# Designing a nanobody against a head-tail adaptor protein

The target is a head-tail adaptor protein from Hyphomicrobiales.

Target sequence: MTSILEGELAQTIADALTDADIPYDVTITRTVPGEPDPETPWIPGEPVVTNYACQGFTETFEADYISGGLVQANDLKVVILAPTLEITPSLTDTVTVRGQTYTIIRVMPDPALATIALQVRS

Starting nanobody, numbered sequentially rather than by an antibody scheme: QVQLVESGGGLVQAGGSLRLSCAASGFTFSTASGHWYRQAPGKEREWVAAISASSGTTHYADSVKGRFTISRDNAKNTVYLQMNSLKPEDTAVYYCNVLWFDSSGKLHNYWGQGTQVTVSA

Here is the predicted structure of the unmutated complex.
């Protein structure tokens, strides 16, 4: 019961932003050690790369943050619509948006759980 | 910073059981593979067990198959080694080892400090 009500509010917000043609396609890419060869199980297997599609948009950081040293001038904020992403991003994931791939510097979830903001760097 | 803390070692009689724990912090454990190694006095360190990142598939050295079980609890960010039917030959320092890829695709590994297991006849 309660999980349905929580998800409906977040989805309603995501739907409203999508109807306004605001969000872009965003991909979160996760790489993990794969299944090892059974004959040498102490050696990790080939990396397994999984792409997770979601919706979001980019913003620049404010100048006060840059001059204060909190972020670098070329850092972007990627705001993901939380209901559109099936995983929780981690610092080891990468983000691709509008053809550019970025590393994740910081993950900043919204208290209402409607969005997940990422500080990313190329 | 990555930290691995082993616990659960000690002195036990042959035929007994112990459960080792390896609590990890500083990374998301669900993206890492877990391993246990051991080193007896005067011997080379040997691999004991592994649990994969992607599927949770487990692997064991022949010397421990059927007696030891590796598992993990992602909510507690912890890897376990359940050791049953212990033998004096299992006496060693047991080390936790975790492997993951960073965002540049580089493979990292980290080792715990080790925990002593002593099995008396």
């Amino acid at each position: 019961m309660t999980s349905i009500l929580e998800g409906e509010l977040a989805q309603t917000i995501a739907d409203a932003l999508t109807d306004a043609d605001i969000p872009y396609d965003v991909t979160i890419t996760r790489t993990v050690p794969g299944e090892p060869d059974p004959e040498t199980p102490w050696i990790p297997g080939e990396p397994v790369v999984t792409n997770y599609a979601c919706q979001g948009f980019t913003e620049t950081f404010e100048a006060d943050y840059i001059s204060g040293g909190l972020v670098q001038a070329n850092d972007l904020k990627v705001v993901i619509l939380a209901p559109t992403l099936e995983i929780t991003p981690s610092l080891t994931d990468t983000v691709t948006v509008r053809g550019q791939t970025y590393t994740i510097i910081r993950v900043m979830p919204d208290p209402a759980l409607a969005t997940i903001a990422l500080q990313v760097r190329s | 910073q990555v930290q691995l803390v082993e616990s659960g070692g000690g002195l036990v009689q042959a035929g007994g059981s112990l459960r080792l724990s390896c609590a990890a912090s500083g990374f998301t454990f669900s993206t890492a593979s877990g391993h246990w190694y051991r080193q007896a006095p005067g011997k080379e360190r040997e691999w004991v067990a592994a649990i994969s990142a992607s599927s949770g598939t487990t692997h064991y050295a022949d010397s421990v198959k059927g007696r030891f079980t590796i598992s993990r609890d992602n909510a507690k960010n912890t890897v376990y080694l359940q050791m049953n039917s212990l033998k004096p030959e299992d006496t060693a320092v047991y080390y936790c080892n975790v492997l993951w890829f960073d965002s540049s695709g580089k493979l990292h590994n980290y080792w715990g400090q080790g925990t002593q297991v002593t099995v008396s006849a």

All structures and binding outcomes here are computed, not measured in the lab.

## CDR2 and the CDR3 tip

Do Ser54Asn and Ser103Glu together reduce predicted binding? Yes, sharply. In the starting design, our first baseline, Ser54 in CDR2 hydrogen-bonds to target Glu35, and Ser103 in CDR3 rests against target Thr103. The variant cannot be placed reliably on the target, so its contacts are unknown, and either mutation could be responsible.

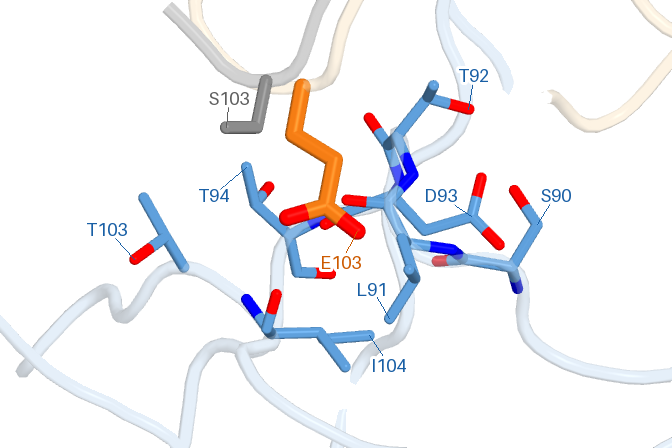
Ser103Glu overlaid on the baseline pose near target Thr92, Asp93 and Thr103, with the old side chain gray, the new one orange and target residues blue. Throughout, dashed lines are the polar contacts of just the one model drawn; a bond that most other predictions lack is treated as absent in the text.

Briefly, what does His59Leu do to predicted binding? It impairs it severely. The binder's His59 lies against target Pro36 and Pro41, and with leucine no dependable complex emerges. Flat rings often stack well on proline, so a branched side chain may be a poor substitute.

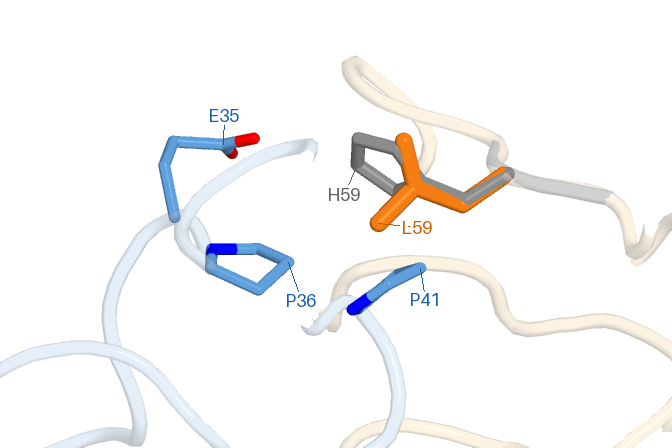
His59Leu overlaid on the baseline pose, with target Glu35, Pro36 and Pro41.

## Along the target's strand and around its Glu35

Should we expect Thr31Leu to leave binding intact, or change it? The prediction is a change for the better. The binder's Thr31, in CDR1, contacts target Arg30. Leucine keeps that contact and also reaches target Val32, suggesting that a longer nonpolar side chain covers this patch better. Thr31Leu joins the baseline.

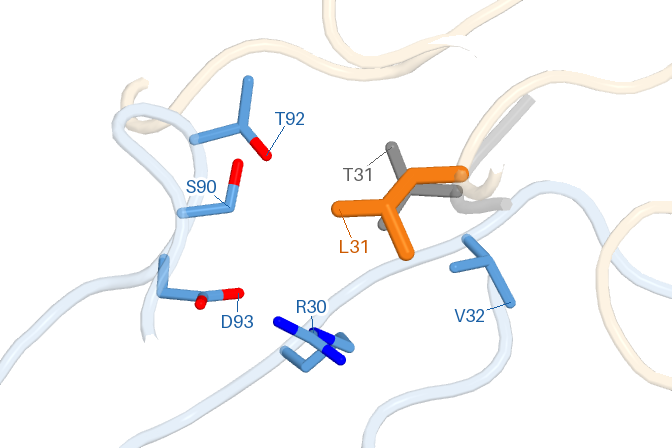
Thr31Leu beside target Arg30, Val32 and Thr92.

Do Thr57Lys and Gly105Arg reduce predicted binding? No, they increase it. The binder's Thr57 only grazes target Glu35, whereas lysine settles against it, bringing a positive charge near the acid. Gly105 in CDR3 has no lasting contact, but arginine hydrogen-bonds to target Thr31 and lies against it and target Val49. Either mutation could account for the gain, and both are carried forward.

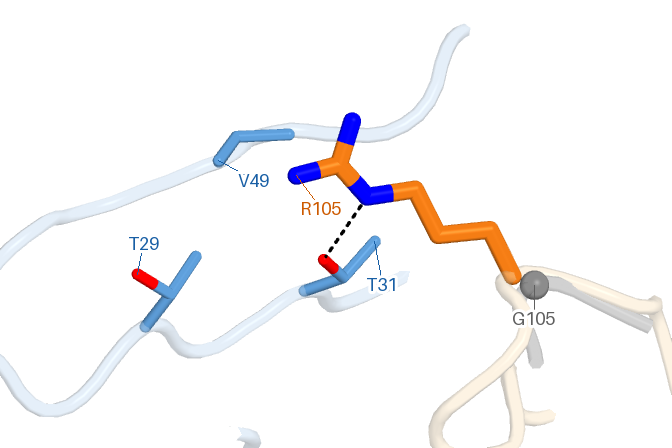
Gly105Arg with target Thr29, Thr31 and Val49.

In short, how does Ala53Trp affect modelled binding? It weakens it greatly. The small Ala53 of CDR2 sits directly against target Val32, and the tryptophan variant finds no convincing position on the target. There is probably too little room for so large a ring. The baseline keeps alanine.

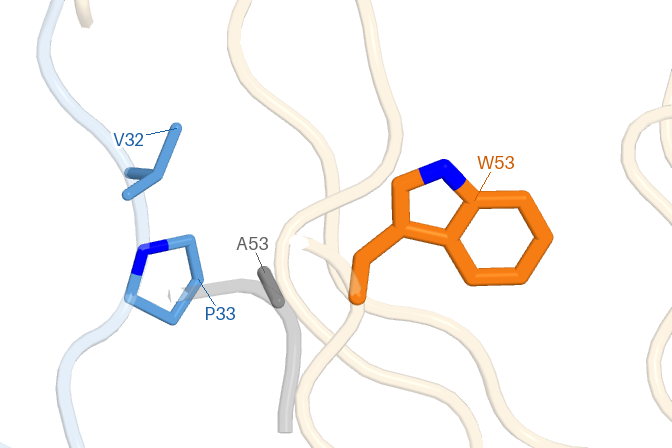
Ala53Trp superimposed on the baseline pose, next to target Val32 and Pro33.

Should we expect Ala53Ile with Ser55Lys to preserve binding, or change it? Predicted binding becomes far worse. The pair replaces the binder's alanine against target Val32 and the serine that hydrogen-bonds to target Glu35, and the resulting complex is too uncertain to read. Crowding and a lost hydrogen bond are both plausible, but this round cannot separate them.

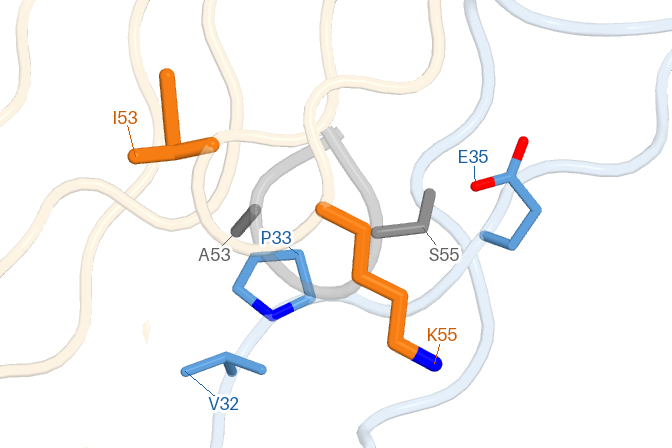
Ala53Ile and Ser55Lys overlaid on the baseline pose, with target Val32, Pro33 and Glu35.

Do Leu31Ser and Ser54Val reduce computed binding? Yes, they do. The binder's Ser31 only skims target Arg30, Val32 and nearby residues, giving up leucine's firmer contact. Val54 does meet target Gly34 and Glu35, but the binder's Lys57 loses its contact with Glu35. Hydrogen bonds from binder His59 to target Glu35 and from binder Thr28 to target Ser90 also disappear. These losses seem to outweigh what valine adds, and neither mutation is kept.

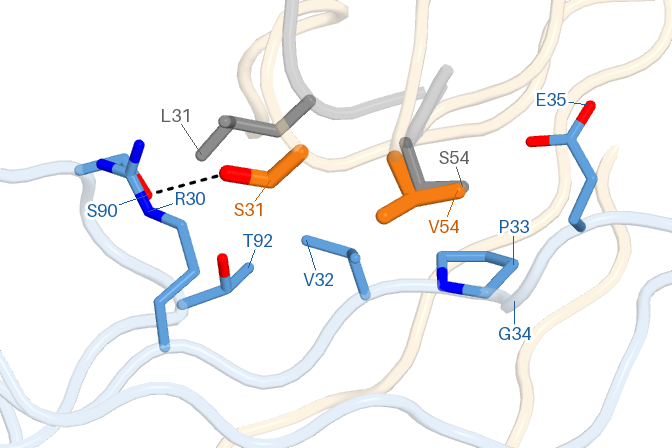
Leu31Ser and Ser54Val with target Arg30, Val32, Gly34 and Glu35.

## Around target Val32 and Pro33

Briefly, what do Ser33Val and Phe101Tyr do to predicted binding? They improve it. In CDR1, valine rests on target Pro33 just as serine does. In CDR3, tyrosine covers the same target residues as phenylalanine: Thr31, Val32, Pro33 and Pro47. Elsewhere, binder His59 loses its hydrogen bond to target Glu35, and binder Leu107 eases off target Pro44. The contacts do not explain the gain, although nonpolar valine may suit the proline ring better. Both mutations enter the baseline and share the credit.

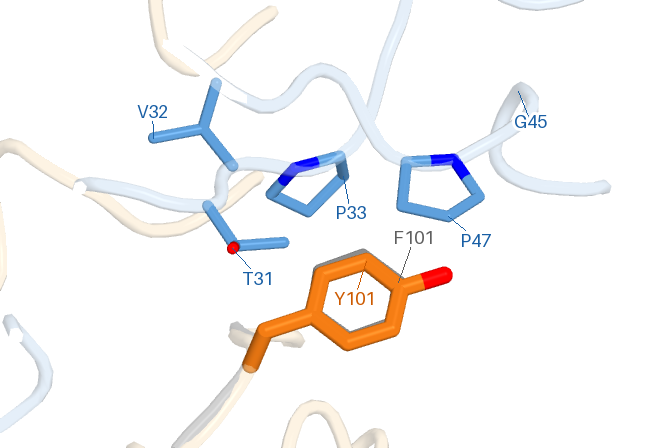
Phe101Tyr with target Thr31, Val32, Pro33 and Pro47.

Should we expect Leu31Arg and Ser54Arg to leave binding as it is? No, the prediction is much worse. The binder's Leu31 leans on target Arg30 and Val32, while Ser54 now has no persistent contact. The variant has no trustworthy placement. Repulsion between the new Arg31 and target Arg30 is one possible cause, and bulk at binder position 54 is another.

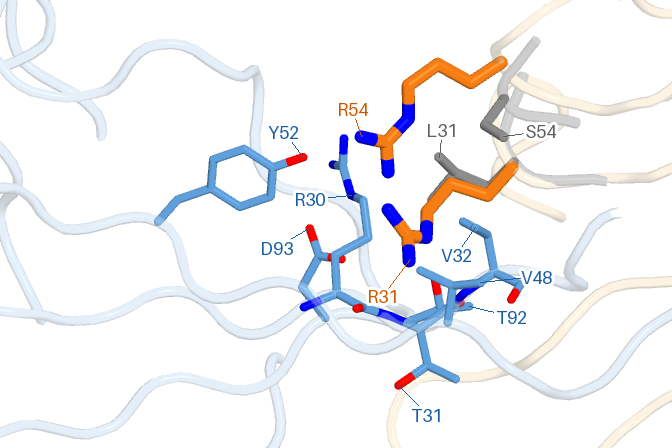
Leu31Arg and Ser54Arg overlaid on the baseline pose, near target Arg30, Val32 and Val48.

Do Ala53Arg and Leu107Asn reduce predicted binding? Yes, by a wide margin. Both baseline residues make only light contact, Ala53 with target Val32 and Pro33, and Leu107 in CDR3 with target Pro44. The variant cannot be positioned with confidence. Arginine may be too large for the alanine's space, though the asparagine could also contribute.

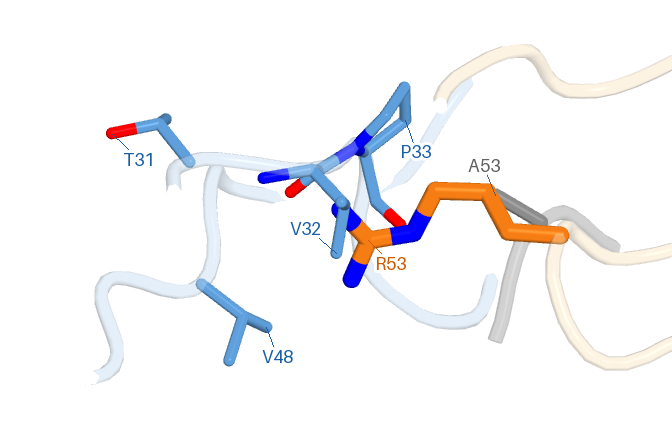
Ala53Arg superimposed on the baseline pose, with target Thr31, Val32, Pro33 and Val48.

In brief, how do Tyr101Ile and Arg105Leu affect modelled binding? They impair it heavily. CDR3 gives up the ring that spans target Thr31, Val32, Pro33 and Pro47, along with the arginine that hydrogen-bonds to target Thr31 and touches target Val49. No reliable complex remains. Both replacements are hydrophobic, which suggests that nonpolar character alone cannot hold this surface.

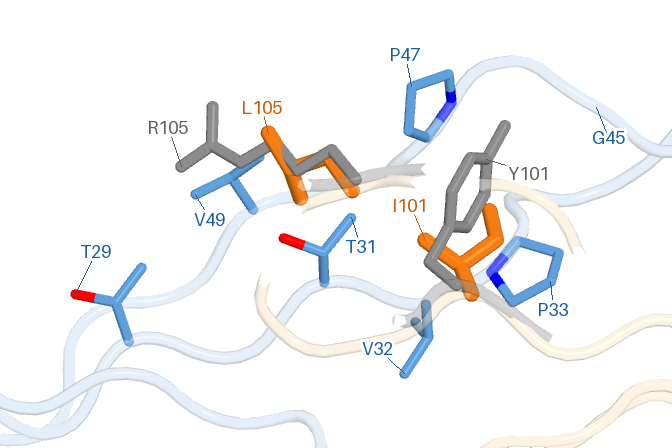
Tyr101Ile and Arg105Leu overlaid on the baseline pose, with target Thr31, Pro33, Pro47 and Val49.

Should we expect Ser54Thr to leave binding intact, or change it? It is predicted to stay about the same. The binder's Ser54 has no steady partner, and threonine, larger by a methyl group, reaches target Val32. That added contact brings no clear benefit, so the baseline keeps serine.

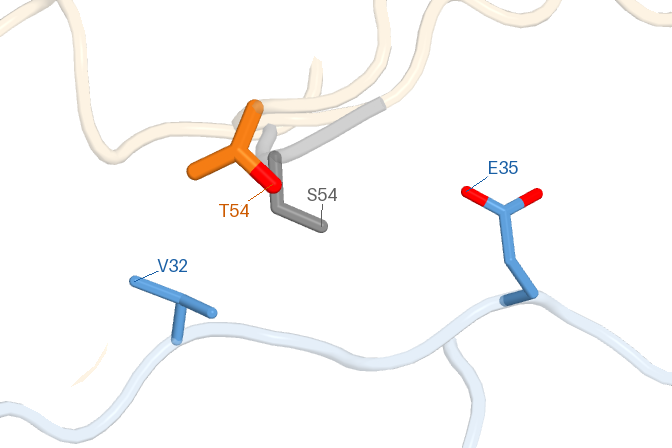
Ser54Thr with target Val32 and Glu35.

## The target's proline-rich loop

Do Ser55Lys and Asp102Phe reduce computed binding? Yes, substantially. The binder's Ser55 hydrogen-bonds to target Glu35, whereas lysine merely brushes it despite the opposite charge. In CDR3, Asp102 grazes target Thr92, and phenylalanine does little more at target Leu91 and Thr92. Binder Trp100 gains contact with target Thr92, but binder Ser103 loses it, and binder Thr28 lets go of target Ser90. Both rounds containing Ser55Lys fare badly, which points to the serine's hydrogen bond without isolating it.

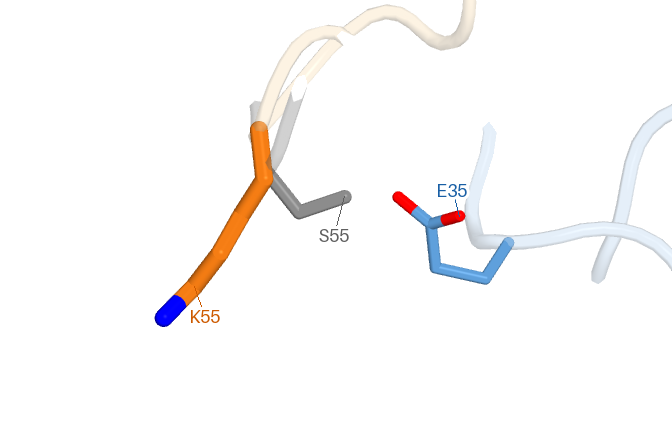
Ser55Lys beside target Glu35.

Briefly, what does Ala50Thr do to predicted binding? It has essentially no effect. Either residue at this CDR2 position makes only glancing contact with target Pro41. Binder Thr28 again loses its hydrogen bond and contact with target Ser90, so that interaction appears dispensable here. Alanine stays.

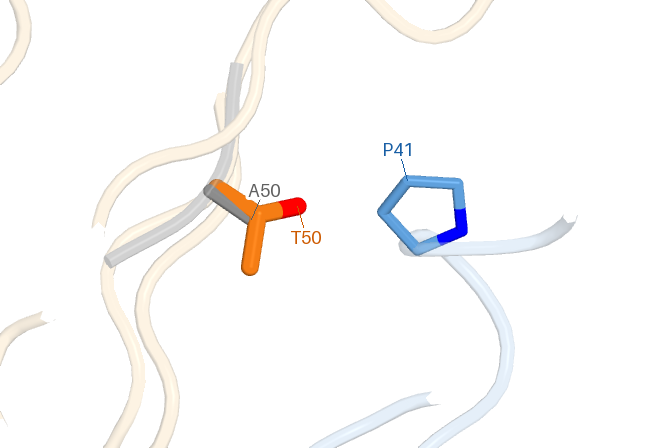
Ala50Thr beside target Pro41.

Should we expect His59Lys to preserve binding, or change it? The model predicts a large change for the worse. The binder's histidine rests on target Pro36 and Pro41, and the lysine variant has no credible placement. Since leucine also fares badly here, the missing ring is a likely cause, and a positive charge near target Glu35 does not appear to compensate.

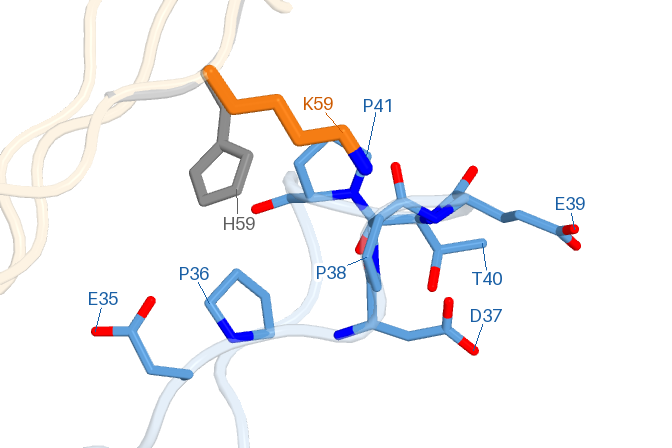
His59Lys overlaid on the baseline pose, with the target loop from Glu35 to Pro41.

Do His59Trp and Leu99Trp reduce predicted binding? No, it holds at about the same level. The binder's Trp59 keeps the contacts with target Pro36 and Pro41 and adds target Glu35. In CDR3, Leu99 only skims target Pro33 and Pro44, while tryptophan sits firmly on Pro44. Target Glu35 gains a salt bridge with binder Lys57 but loses its hydrogen bond with binder Ser52. The result fits a preference for a ring at position 59, although the two mutations could offset each other. The baseline is unchanged.

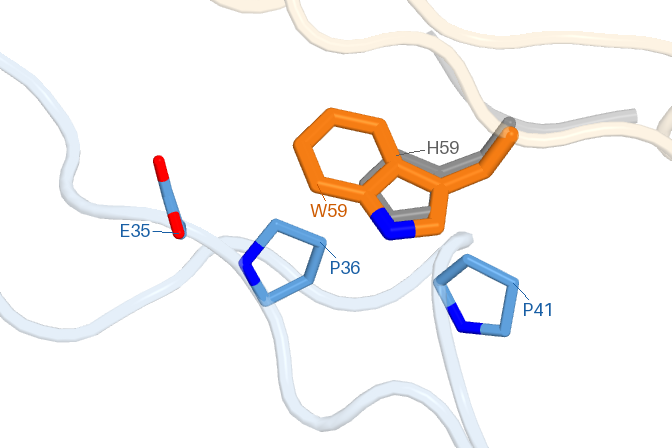
His59Trp with target Glu35, Pro36 and Pro41.

## The CDR3 face

In short, how do Ser103Gln and Arg105Thr affect modelled binding? They impair it. The binder's Ser103 contacts target Thr92. Glutamine keeps that contact, reaches target Leu91 and Thr103, and hydrogen-bonds to the backbone of that leucine. Thr105, however, hardly reaches target Thr31, losing arginine's hydrogen bond there and its contact with target Val49. Removing the arginine probably costs more than glutamine supplies, and the pair is dropped.

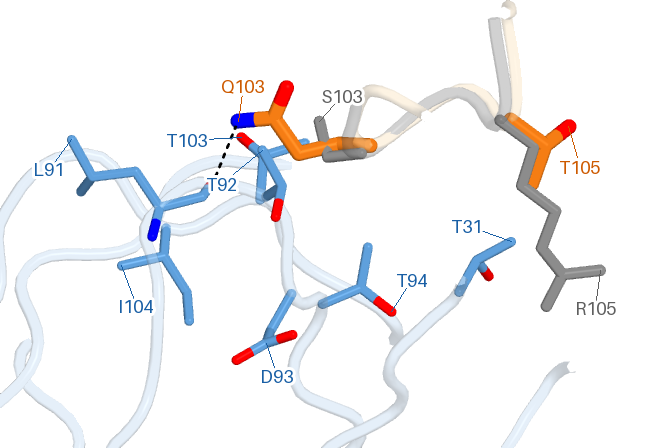
Ser103Gln and Arg105Thr with target Thr31, Leu91, Thr92 and Thr103.

Should we expect Tyr101Met to leave binding intact, or change it? Predicted binding falls steeply. The binder's tyrosine spreads across target Thr31, Val32, Pro33 and Pro47, and with methionine the complex cannot be modelled reliably. This single mutation isolates position 101. Phenylalanine and tyrosine both serve there, while the methionine and isoleucine variants fare badly, so a broad aromatic face seems to be needed.

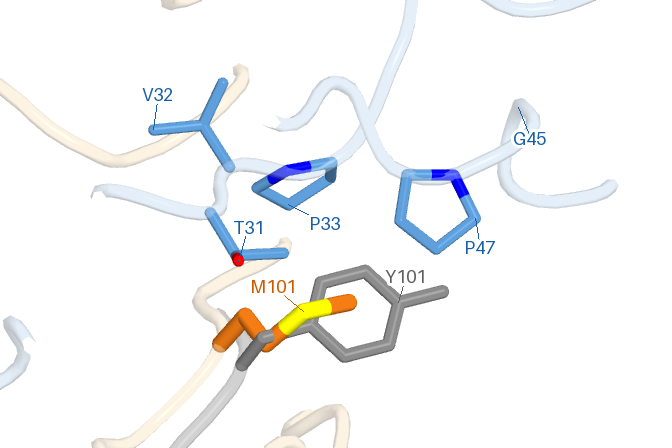
Tyr101Met with target Thr31, Val32, Pro33 and Pro47.

## The whole interface

The best design carries Thr31Leu, Ser33Val, Thr57Lys, Phe101Tyr and Gly105Arg. Its interface is modelled with confidence, and its predicted binding is far better than that of the starting nanobody.

Final sequence: QVQLVESGGGLVQAGGSLRLSCAASGFTFSLAVGHWYRQAPGKEREWVAAISASSGKTHYADSVKGRFTISRDNAKNTVYLQMNSLKPEDTAVYYCNVLWYDSSRKLHNYWGQGTQVTVSA

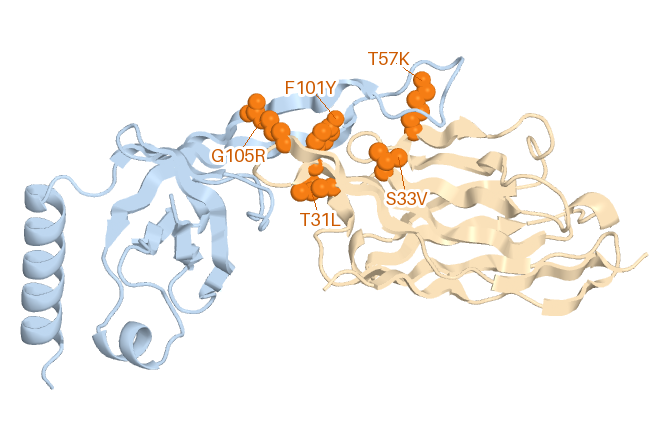
The final complex, with the target pale blue, the binder pale orange and the side chains that differ from the start shown as orange spheres.

The predictions favor binder rings against the target's prolines. The clearest cases are an aromatic residue at position 101, over target Pro33 and Pro47, and histidine or possibly tryptophan at 59, against target Pro36 and Pro41. The binder's His35 and Trp47 also contact target Trp42, but neither is tested by mutation.

Around these, the predictions favor leucine at binder position 31, reaching target Arg30 and Val32, and a small residue at 53. Arginine at 105, hydrogen-bonded to target Thr31, valine at 33 and lysine at 57 are favored too, though only as parts of paired mutations. The binder's Ser52 and Ser55 supply the hydrogen bonds to target Glu35, and threonine is tolerated at 50 or 54 without clear gain.

The predictions argue against replacing the rings at binder positions 59 and 101 with nonaromatic side chains, and against adding bulk at 53. On less direct evidence, they also discourage serine or arginine at 31, lysine at 55, asparagine, valine or arginine at 54, and giving up the arginine at 105.